# Editing a minibinder against an eIF-2B alpha subunit

The starting design was a 65-residue minibinder with three strands and a helix, and it had no well-defined position on its target. That target was the N-terminal region of a *Sulfurihydrogenibium azorense* protein annotated as initiation factor eIF-2B alpha subunit 1. All structures and binding outcomes here were computed, not measured.

Target sequence: MQIKTHLKIDNSLSGYPLSIEEGKTATVKLITDQRMVADEKGLIHGGFIFSAADYCAMITVNHPNVVLGSSEVKFLKPLKLGQNAIFQSQVLSQEGKKVMVKVVGYIEDTNGQFFEGMFKCYILDKHVLE

Starting binder sequence: GIVYQVAALKQGDIWQVFILPHRESEPNNYKVRKFLYPRSKVSPEKLKALIAEHIAAIAAEEAAQ

Computed backbone of the complex, before any changes:
Amino acid sequence: MQIKTHLKIDNSLSGYPLSIEEGKTATVKLITDQRMVADEKGLIHGGFIFSAADYCAMITVNHPNVVLGSSEVKFLKPLKLGQNAIFQSQVLSQEGKKVMVKVVGYIEDTNGQFFEGMFKCYILDKHVLE
Amino acid sequence: GIVYQVAALKQGDIWQVFILPHRESEPNNYKVRKFLYPRSKVSPEKLKALIAEHIAAIAAEEAAQ
């Protein structure tokens, strides 16, 4: 795995890359922990779920200057503390610097889909903070 | 109405911020916004102000539709 973007990401917060086929697909595992809990019943906050899906999309494109332009996502089922999530991406199209990536999330122990999203990614000429 | 979920993740020297607007009429569908800020220039207090600014802008866009 040769990752070229998000090099300082905290994998414990945004997931661990399991595999990358650059420009095609990637797999990311989110291991839930107490920092991600939204309530007393152990519900995992959607922001952490989205963060892992976004990371999956970013490393799929795998360019130093990739950014997320926009995303439409659905949370289909809750994720609970103690469960792990598997995110899997697929590039649907690329038109120059614009890359459309679909990401689907599964709860590891049930293989039940709980997340899906479309990620419109752009490869900028220079880093977004420059 | 619209409910805004926000997550701010400390990723090394960067604040990684996700804003997840949620319409009660479309409970599963979110148009998520992502923002990056250098932590060396944006304190947690300033970050909250910037997030509020983004939420206000998103709300204004929704009201104009």
């Amino acid at each position: 795995m040769q990752i070229k973007t998000h090099l300082k990401i905290d994998n414990s917060l945004s997931g661990y890359p399991l595999s990358i086929e650059e420009g095609k697909t990637a797999t990311v595992k989110l291991i839930t922990d107490q920092r991600m809990v939204a309530d007393e019943k152990g519900l995992i906050h959607g922001g952490f779920i989205f963060s892992a899906a976004d990371y999956c999309a970013m490393i799929t494109v795998n360019h130093p200057n990739v950014v997320l332009g926009s995303s439409e996502v659905k949370f289909l089922k809750p994720l609970k503390l103690g469960q792990n999530a598997i995110f899997q991406s697929q590039v649907l199209s690329q038109e120059g610097k614009k890359v459309m990536v679909k990401v689907v999330g599964y709860i590891e122990d049930t293989n039940g889909q709980f997340f899906e999203g479309m990620f419109k990614c752009y490869i900028l000429d220079k880093h977004v903070l420059e | 109405g619209i409910v805004y979920q926000v997550a701010a993740l400390k990723q090394g020297d960067i604040w990684q911020v996700f804003i997840l607007p949620h319409r009660e009429s479309e409970p599963n569908n979110y148009k998520v916004r992502k923002f990056l800020y250098p932590r060396s220039k944006v304190s947690p207090e300033k970050l909250k102000a910037l997030i509020a600014e983004h939420i206000a802008a998103i709300a204004a866009e929704e009201a104009a539709q």

Each trial edited the binder and was compared with the best design so far.

## Trial 1: p.Val6Ser + p.Asn29Gln

Binder Val6, in the first strand, became a small polar serine, while loop residue Asn29 gained a methylene. Neither had an identifiable partner on the target. The pair was predicted to be deleterious and was dropped. The binder's placement stayed uncertain, leaving no contacts to explain the decline.

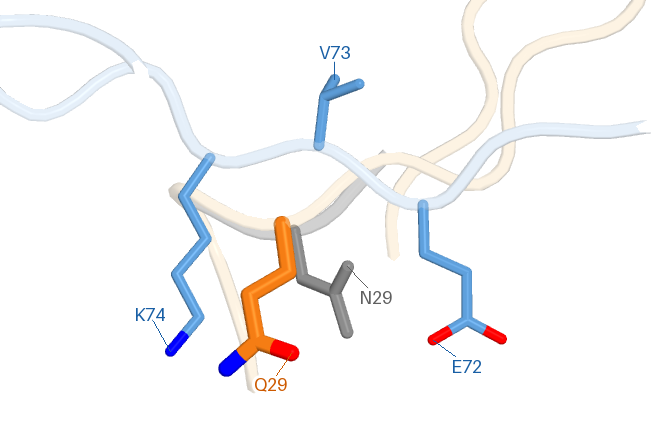
The p.Asn29Gln edit with target Glu72, Val73 and Lys74; close-ups show the old side chain in gray, the new one in orange and target residues in blue. Here and below, any dashes link polar atoms that lie close in one sampled model; a bond that most other predictions lack is treated as absent in the text.

## Trial 2: p.Val32Leu

Leucine enlarged the hydrophobic side chain at binder Val32, a loop residue with no assignable contacts. The edit was expected to hurt. Again no dependable pose emerged, and the starting design was retained.

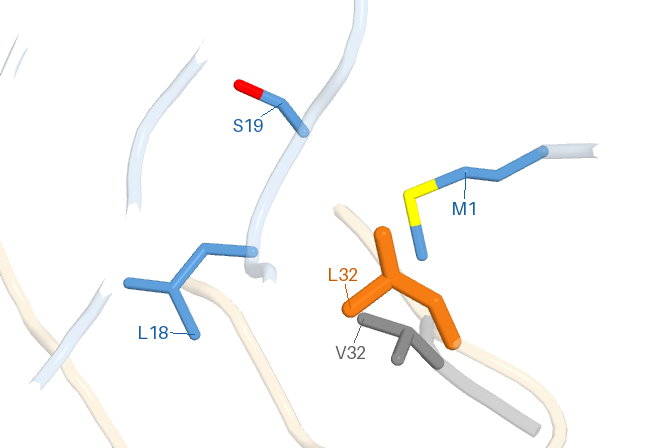
The p.Val32Leu edit near target Met1, Leu18 and Ser19, with the old binder overlaid on the new pose.

## Trial 3: p.Asn28Arg

Binder Asn28, a loop residue without a known partner, became a long, positively charged arginine. The predicted effect was neutral. Arg28 lay against target Leu76, but that contact brought no evident gain, and the edit was set aside.

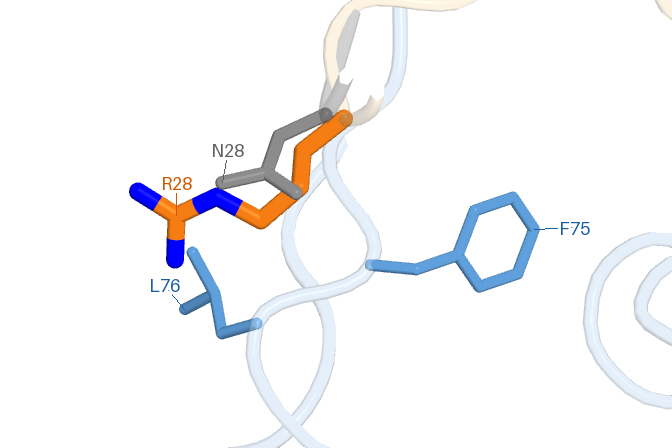
The p.Asn28Arg edit with target Phe75 and Leu76.

## Trial 4: p.Val32Gly

Glycine removed the side chain of binder Val32, which still had no defined contacts. This was predicted to be damaging, and the starting design stayed. With the pose unresolved, no interface explanation was available.

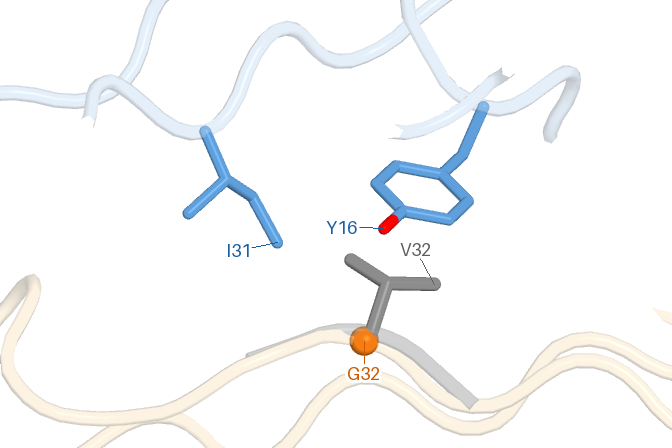
The p.Val32Gly edit near target Tyr16 and Ile31, with the old binder overlaid on the new pose.

## Trial 5: p.Asn28Arg + p.Tyr30Val

Arginine at binder position 28 was combined with valine in place of the bulky Tyr30 in the same loop. Neither original residue had established contacts. The pair was expected to enhance affinity greatly, and both edits were carried forward.

The binder now had a defined pose. Arg28 made backbone-to-backbone hydrogen bonding with target Phe75, rested against that residue and hydrogen-bonded to the backbone of Leu76. Val30 paired its backbone with target Val73 and also packed against Phe75. Valine favors extended conformations, so it probably helped the loop align with this target strand. Since Arg28 alone had been neutral, the gain required Val30, although valine was never tried without arginine.

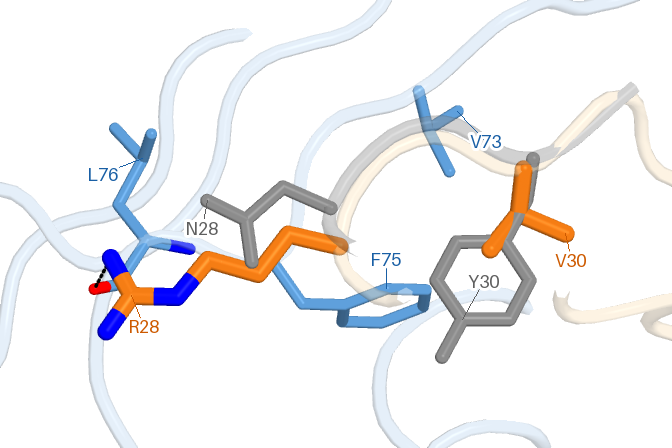
The p.Asn28Arg + p.Tyr30Val edits with target Val73, Phe75 and Leu76.

## Trial 6: p.Val30Asn

Binder Val30, backbone-paired with target Val73 and touching Phe75, became a polar asparagine. The predicted effect was strongly negative, so valine stayed. The defined pose disappeared. Asparagine is similar in size but less suited to strands and to hydrophobic packing, and either property may have mattered.

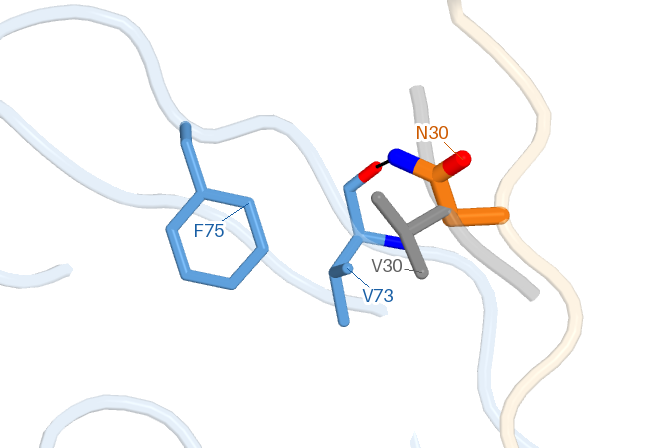
The p.Val30Asn edit with target Val73 and Phe75.

## Trial 7: p.Gln11Lys

Binder Gln11, in the first strand, lay against target Ile9 and hydrogen-bonded to Ser14 and the backbone of Asp10. Replacing it with lysine was predicted to be highly damaging, and the edit was discarded. No reliable pose remained. Glutamine's amide both donates and accepts hydrogen bonds, whereas lysine's charged tip only donates and probably could not serve the same partners.

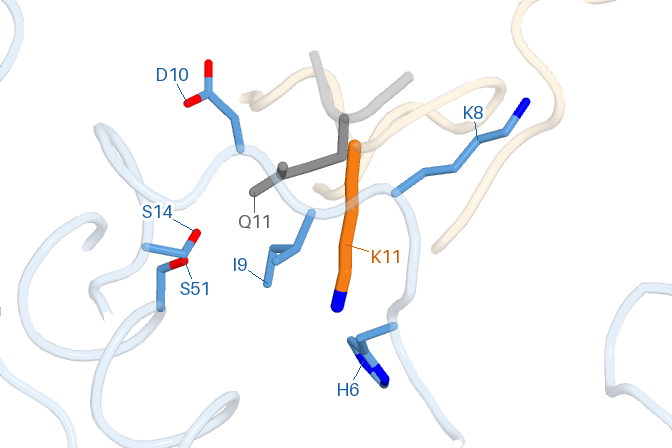
The p.Gln11Lys variant overlaid on the earlier pose, with target residues including Ile9, Asp10 and Ser14.

## Trial 8: p.Val3Lys

Binder Val3, early in the first strand, had no consistent contact with the target. Its replacement by lysine was predicted to be beneficial and joined the best design so far. Lys3 made no lasting contact either, so the interface did not explain the gain.

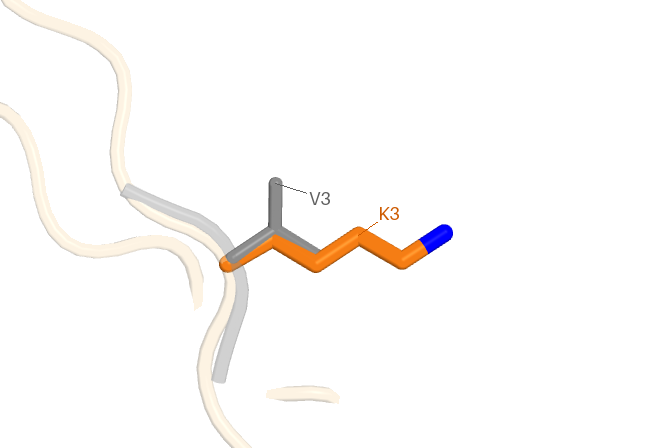
The p.Val3Lys edit, with no target residue near enough to draw.

## Trial 9: p.Val32Leu

In the current pose, binder Val32 packed against target Phe50 and paired its backbone with Ser71. Leucine, tried in this new setting, was expected to reduce affinity sharply and was not kept. The binder lost its defined placement, perhaps because the longer side chain crowded Phe50 and disturbed the backbone pairing.

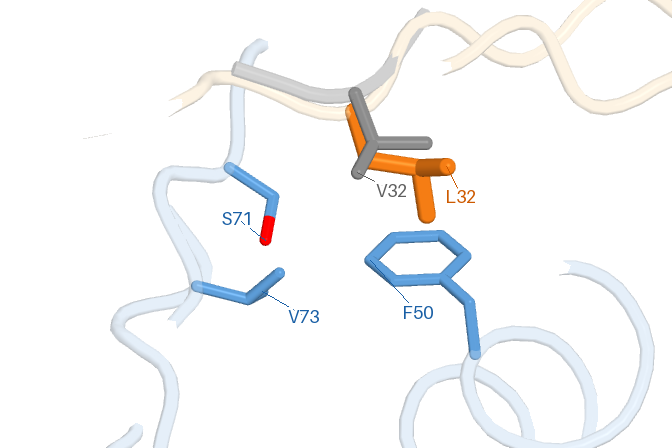
The p.Val32Leu variant overlaid on the earlier pose, with target Phe50, Ser71 and Val73.

## Trial 10: p.Val32Gly

Binder Val32, still touching target Phe50 and bonded to Ser71, was next reduced to glycine. The edit was predicted to be advantageous and was carried forward.

Gly32 kept backbone hydrogen bonding to Ser71 but no longer touched Phe50. Binder Leu20 gained contact with Phe50 while leaving target Gly47, and binder Ile14 reached target Leu129. Removing the side chain may have let the surfaces settle together differently. The same edit had been expected to hurt the starting design, so its benefit apparently depended on the edits adopted since.

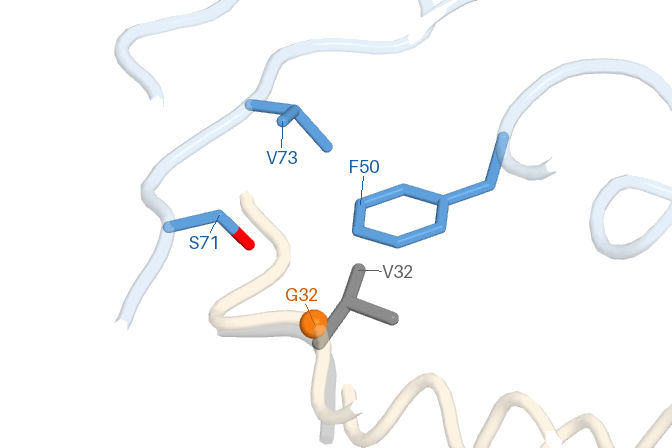
The p.Val32Gly edit with target Phe50, Ser71 and Val73.

## Trial 11: p.Val6His + p.Leu20Ile

Binder Val6, whose backbone hydrogen-bonded to target His45, became histidine. In the second strand, Leu20, which lay against target Gly46, Phe50 and Phe75, became isoleucine. Together they were predicted to be severely deleterious, and neither was kept. The pose became uncertain. Isoleucine's earlier branching might have spoiled the packing, or histidine might have disturbed the first strand; the trial could not separate these possibilities.

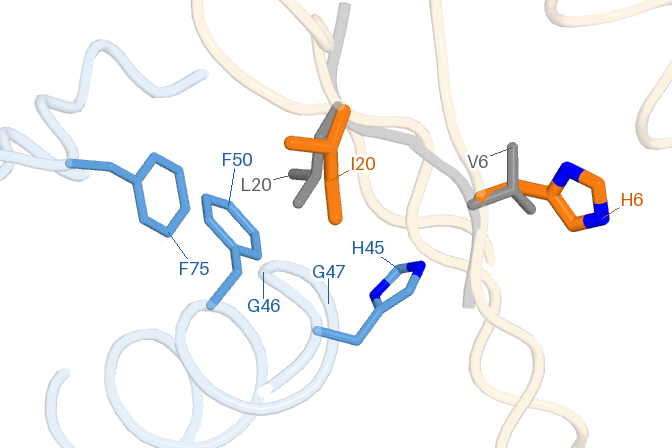
The p.Val6His + p.Leu20Ile variant overlaid on the earlier pose, with target His45, Gly46, Gly47, Phe50 and Phe75.

## Trial 12: p.Asp13Gly

Binder Asp13, in the loop between the first two strands, formed a salt bridge with target Lys8. Glycine here was expected to hurt considerably, so aspartate remained. The variant had no settled pose. Losing the charge pair was a likely cause, and added loop flexibility may have contributed.

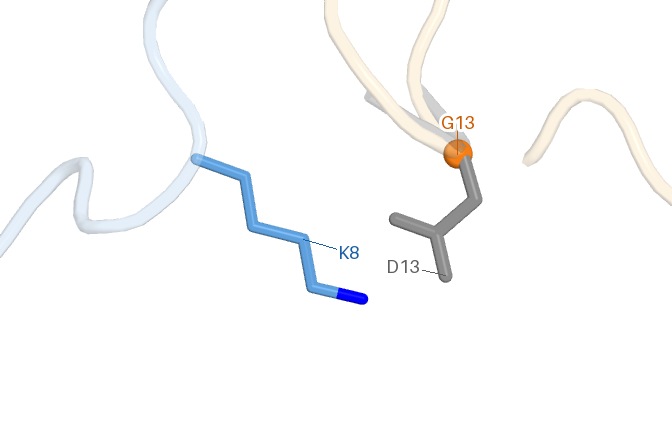
The p.Asp13Gly variant overlaid on the earlier pose, with target Lys8.

## Trial 13: p.Leu9Ala + p.Pro38Asp

Binder Leu9, in the first strand against target Phe48, was shortened to alanine. Pro38, in the third strand against target Leu129, became aspartate. The predicted effect was large and negative, and both edits were dropped.

The binder adopted a different pose, with Ala9 touching target Met1 and Ile3 and Asp38 lacking a regular partner. Each edit had removed a nonpolar contact, so either could have contributed.

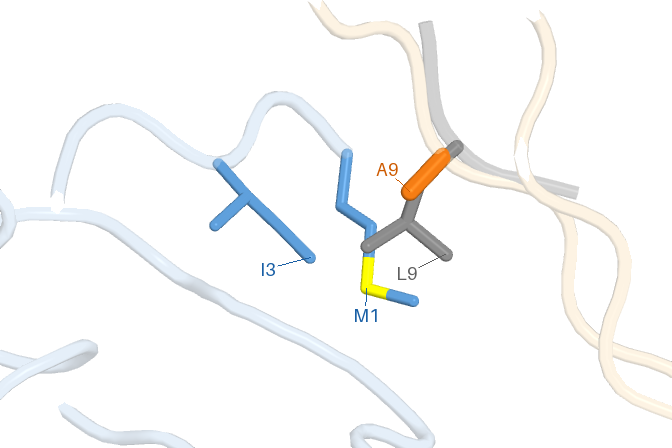
The p.Leu9Ala edit with target Met1 and Ile3, with the old binder overlaid on the new pose.

## Trial 14: p.His54Arg

Binder His54 sat in the helix, without persistent target contacts. Changing it to arginine was expected to help, and the edit entered the best design so far. Arg54 also lacked a steady partner. Arginine favors helices and might have stabilized the binder, but the contacts offered no explanation.

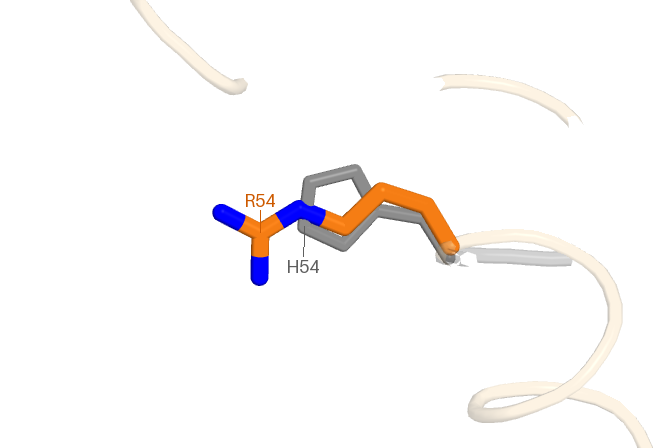
The p.His54Arg edit, with no target residue near enough to draw.

## Trial 15: p.Gln5Asn

Binder Gln5, in the first strand, rested against target His45. Asparagine kept the amide on a shorter side chain. This edit was predicted to be very damaging and was rejected. The pose was no longer dependable, possibly because asparagine could not reach His45 as well or supported the strand less effectively.

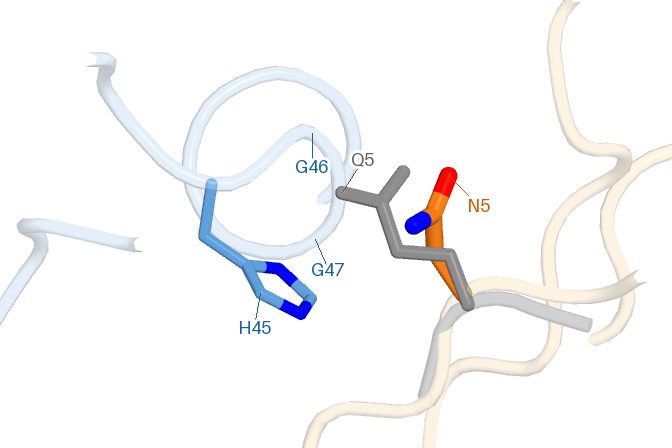
The p.Gln5Asn variant overlaid on the earlier pose, with target His45, Gly46 and Gly47.

## Trial 16: p.Val30Pro

Proline replaced binder Val30, which packed against target Phe75 and paired with the backbone of Val73. A large reduction in affinity was expected, and valine was retained. The binder shifted to another pose, where Pro30 only grazed target Ile31. Proline is nonpolar but has no backbone NH and restricts the chain, so it probably prevented strand pairing.

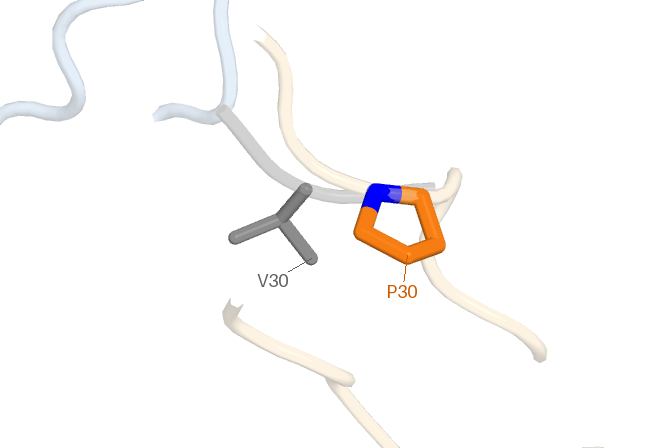
The p.Val30Pro edit, with the old binder overlaid on the new pose and no target residue near enough to draw.

## Trial 17: p.Lys31Leu

Binder Lys31, in the same loop, lay against target Glu72. Substituting leucine was predicted to be strongly deleterious, so lysine stayed. No well-defined pose survived. Although no salt bridge had been identified, a positive side chain probably suited this acidic neighbor better than a hydrophobic one.

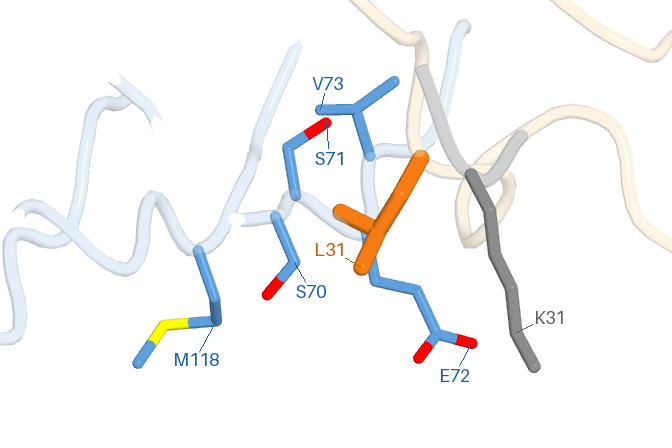
The p.Lys31Leu variant overlaid on the earlier pose, with target residues including Ser71, Glu72 and Val73.

## The final design

The best design overall came from trial 14 and carried p.Val3Lys + p.Asn28Arg + p.Tyr30Val + p.Val32Gly + p.His54Arg. It had a confidently modelled interface and was expected to bind far better than the starting design.

Final binder sequence: GIKYQVAALKQGDIWQVFILPHRESEPRNVKGRKFLYPRSKVSPEKLKALIAERIAAIAAEEAAQ

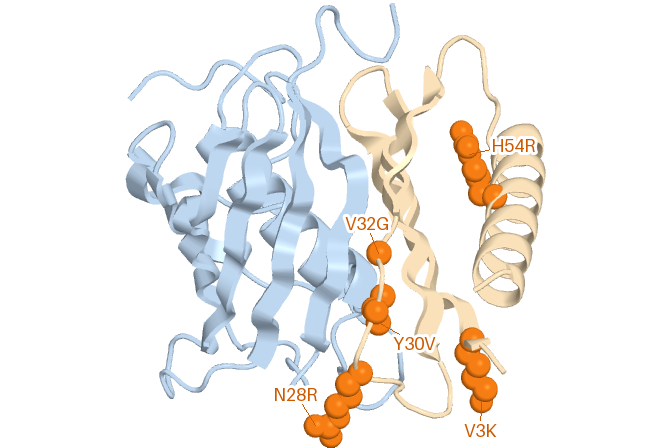
The whole final complex, with the target in pale blue, the binder in pale orange and side chains that differ from the start as orange spheres.

## What this target wants from a binder

The predictions favored an extended binder segment, positions 28 to 32, hydrogen-bonded along target Ser71 to Leu76. They preferred a strand-forming hydrophobic valine at 30, accompanied by Arg28, with lysine at 31 beside target Glu72. Once that arrangement existed, glycine was preferred at 32.

Nonpolar binder residues covered the target's aromatics: Leu9 on Phe48, Phe18 on Phe50, and Leu20 on Phe50 and Phe75. Their individual contributions were not isolated. Among polar contacts, the predictions favored binder Gln5 against target His45, the amide of Gln11 near Asp10 and Ser14, and acidic Asp13 opposite Lys8. Binder Lys34 also formed a salt bridge with target Asp54, though it was never varied. Away from the interface, Lys3 and Arg54 were favored for reasons the contacts did not reveal.

The predictions argued against asparagine or proline at binder position 30, leucine at 31 or 32, shortening Gln5, putting lysine at 11 and removing the charge at 13.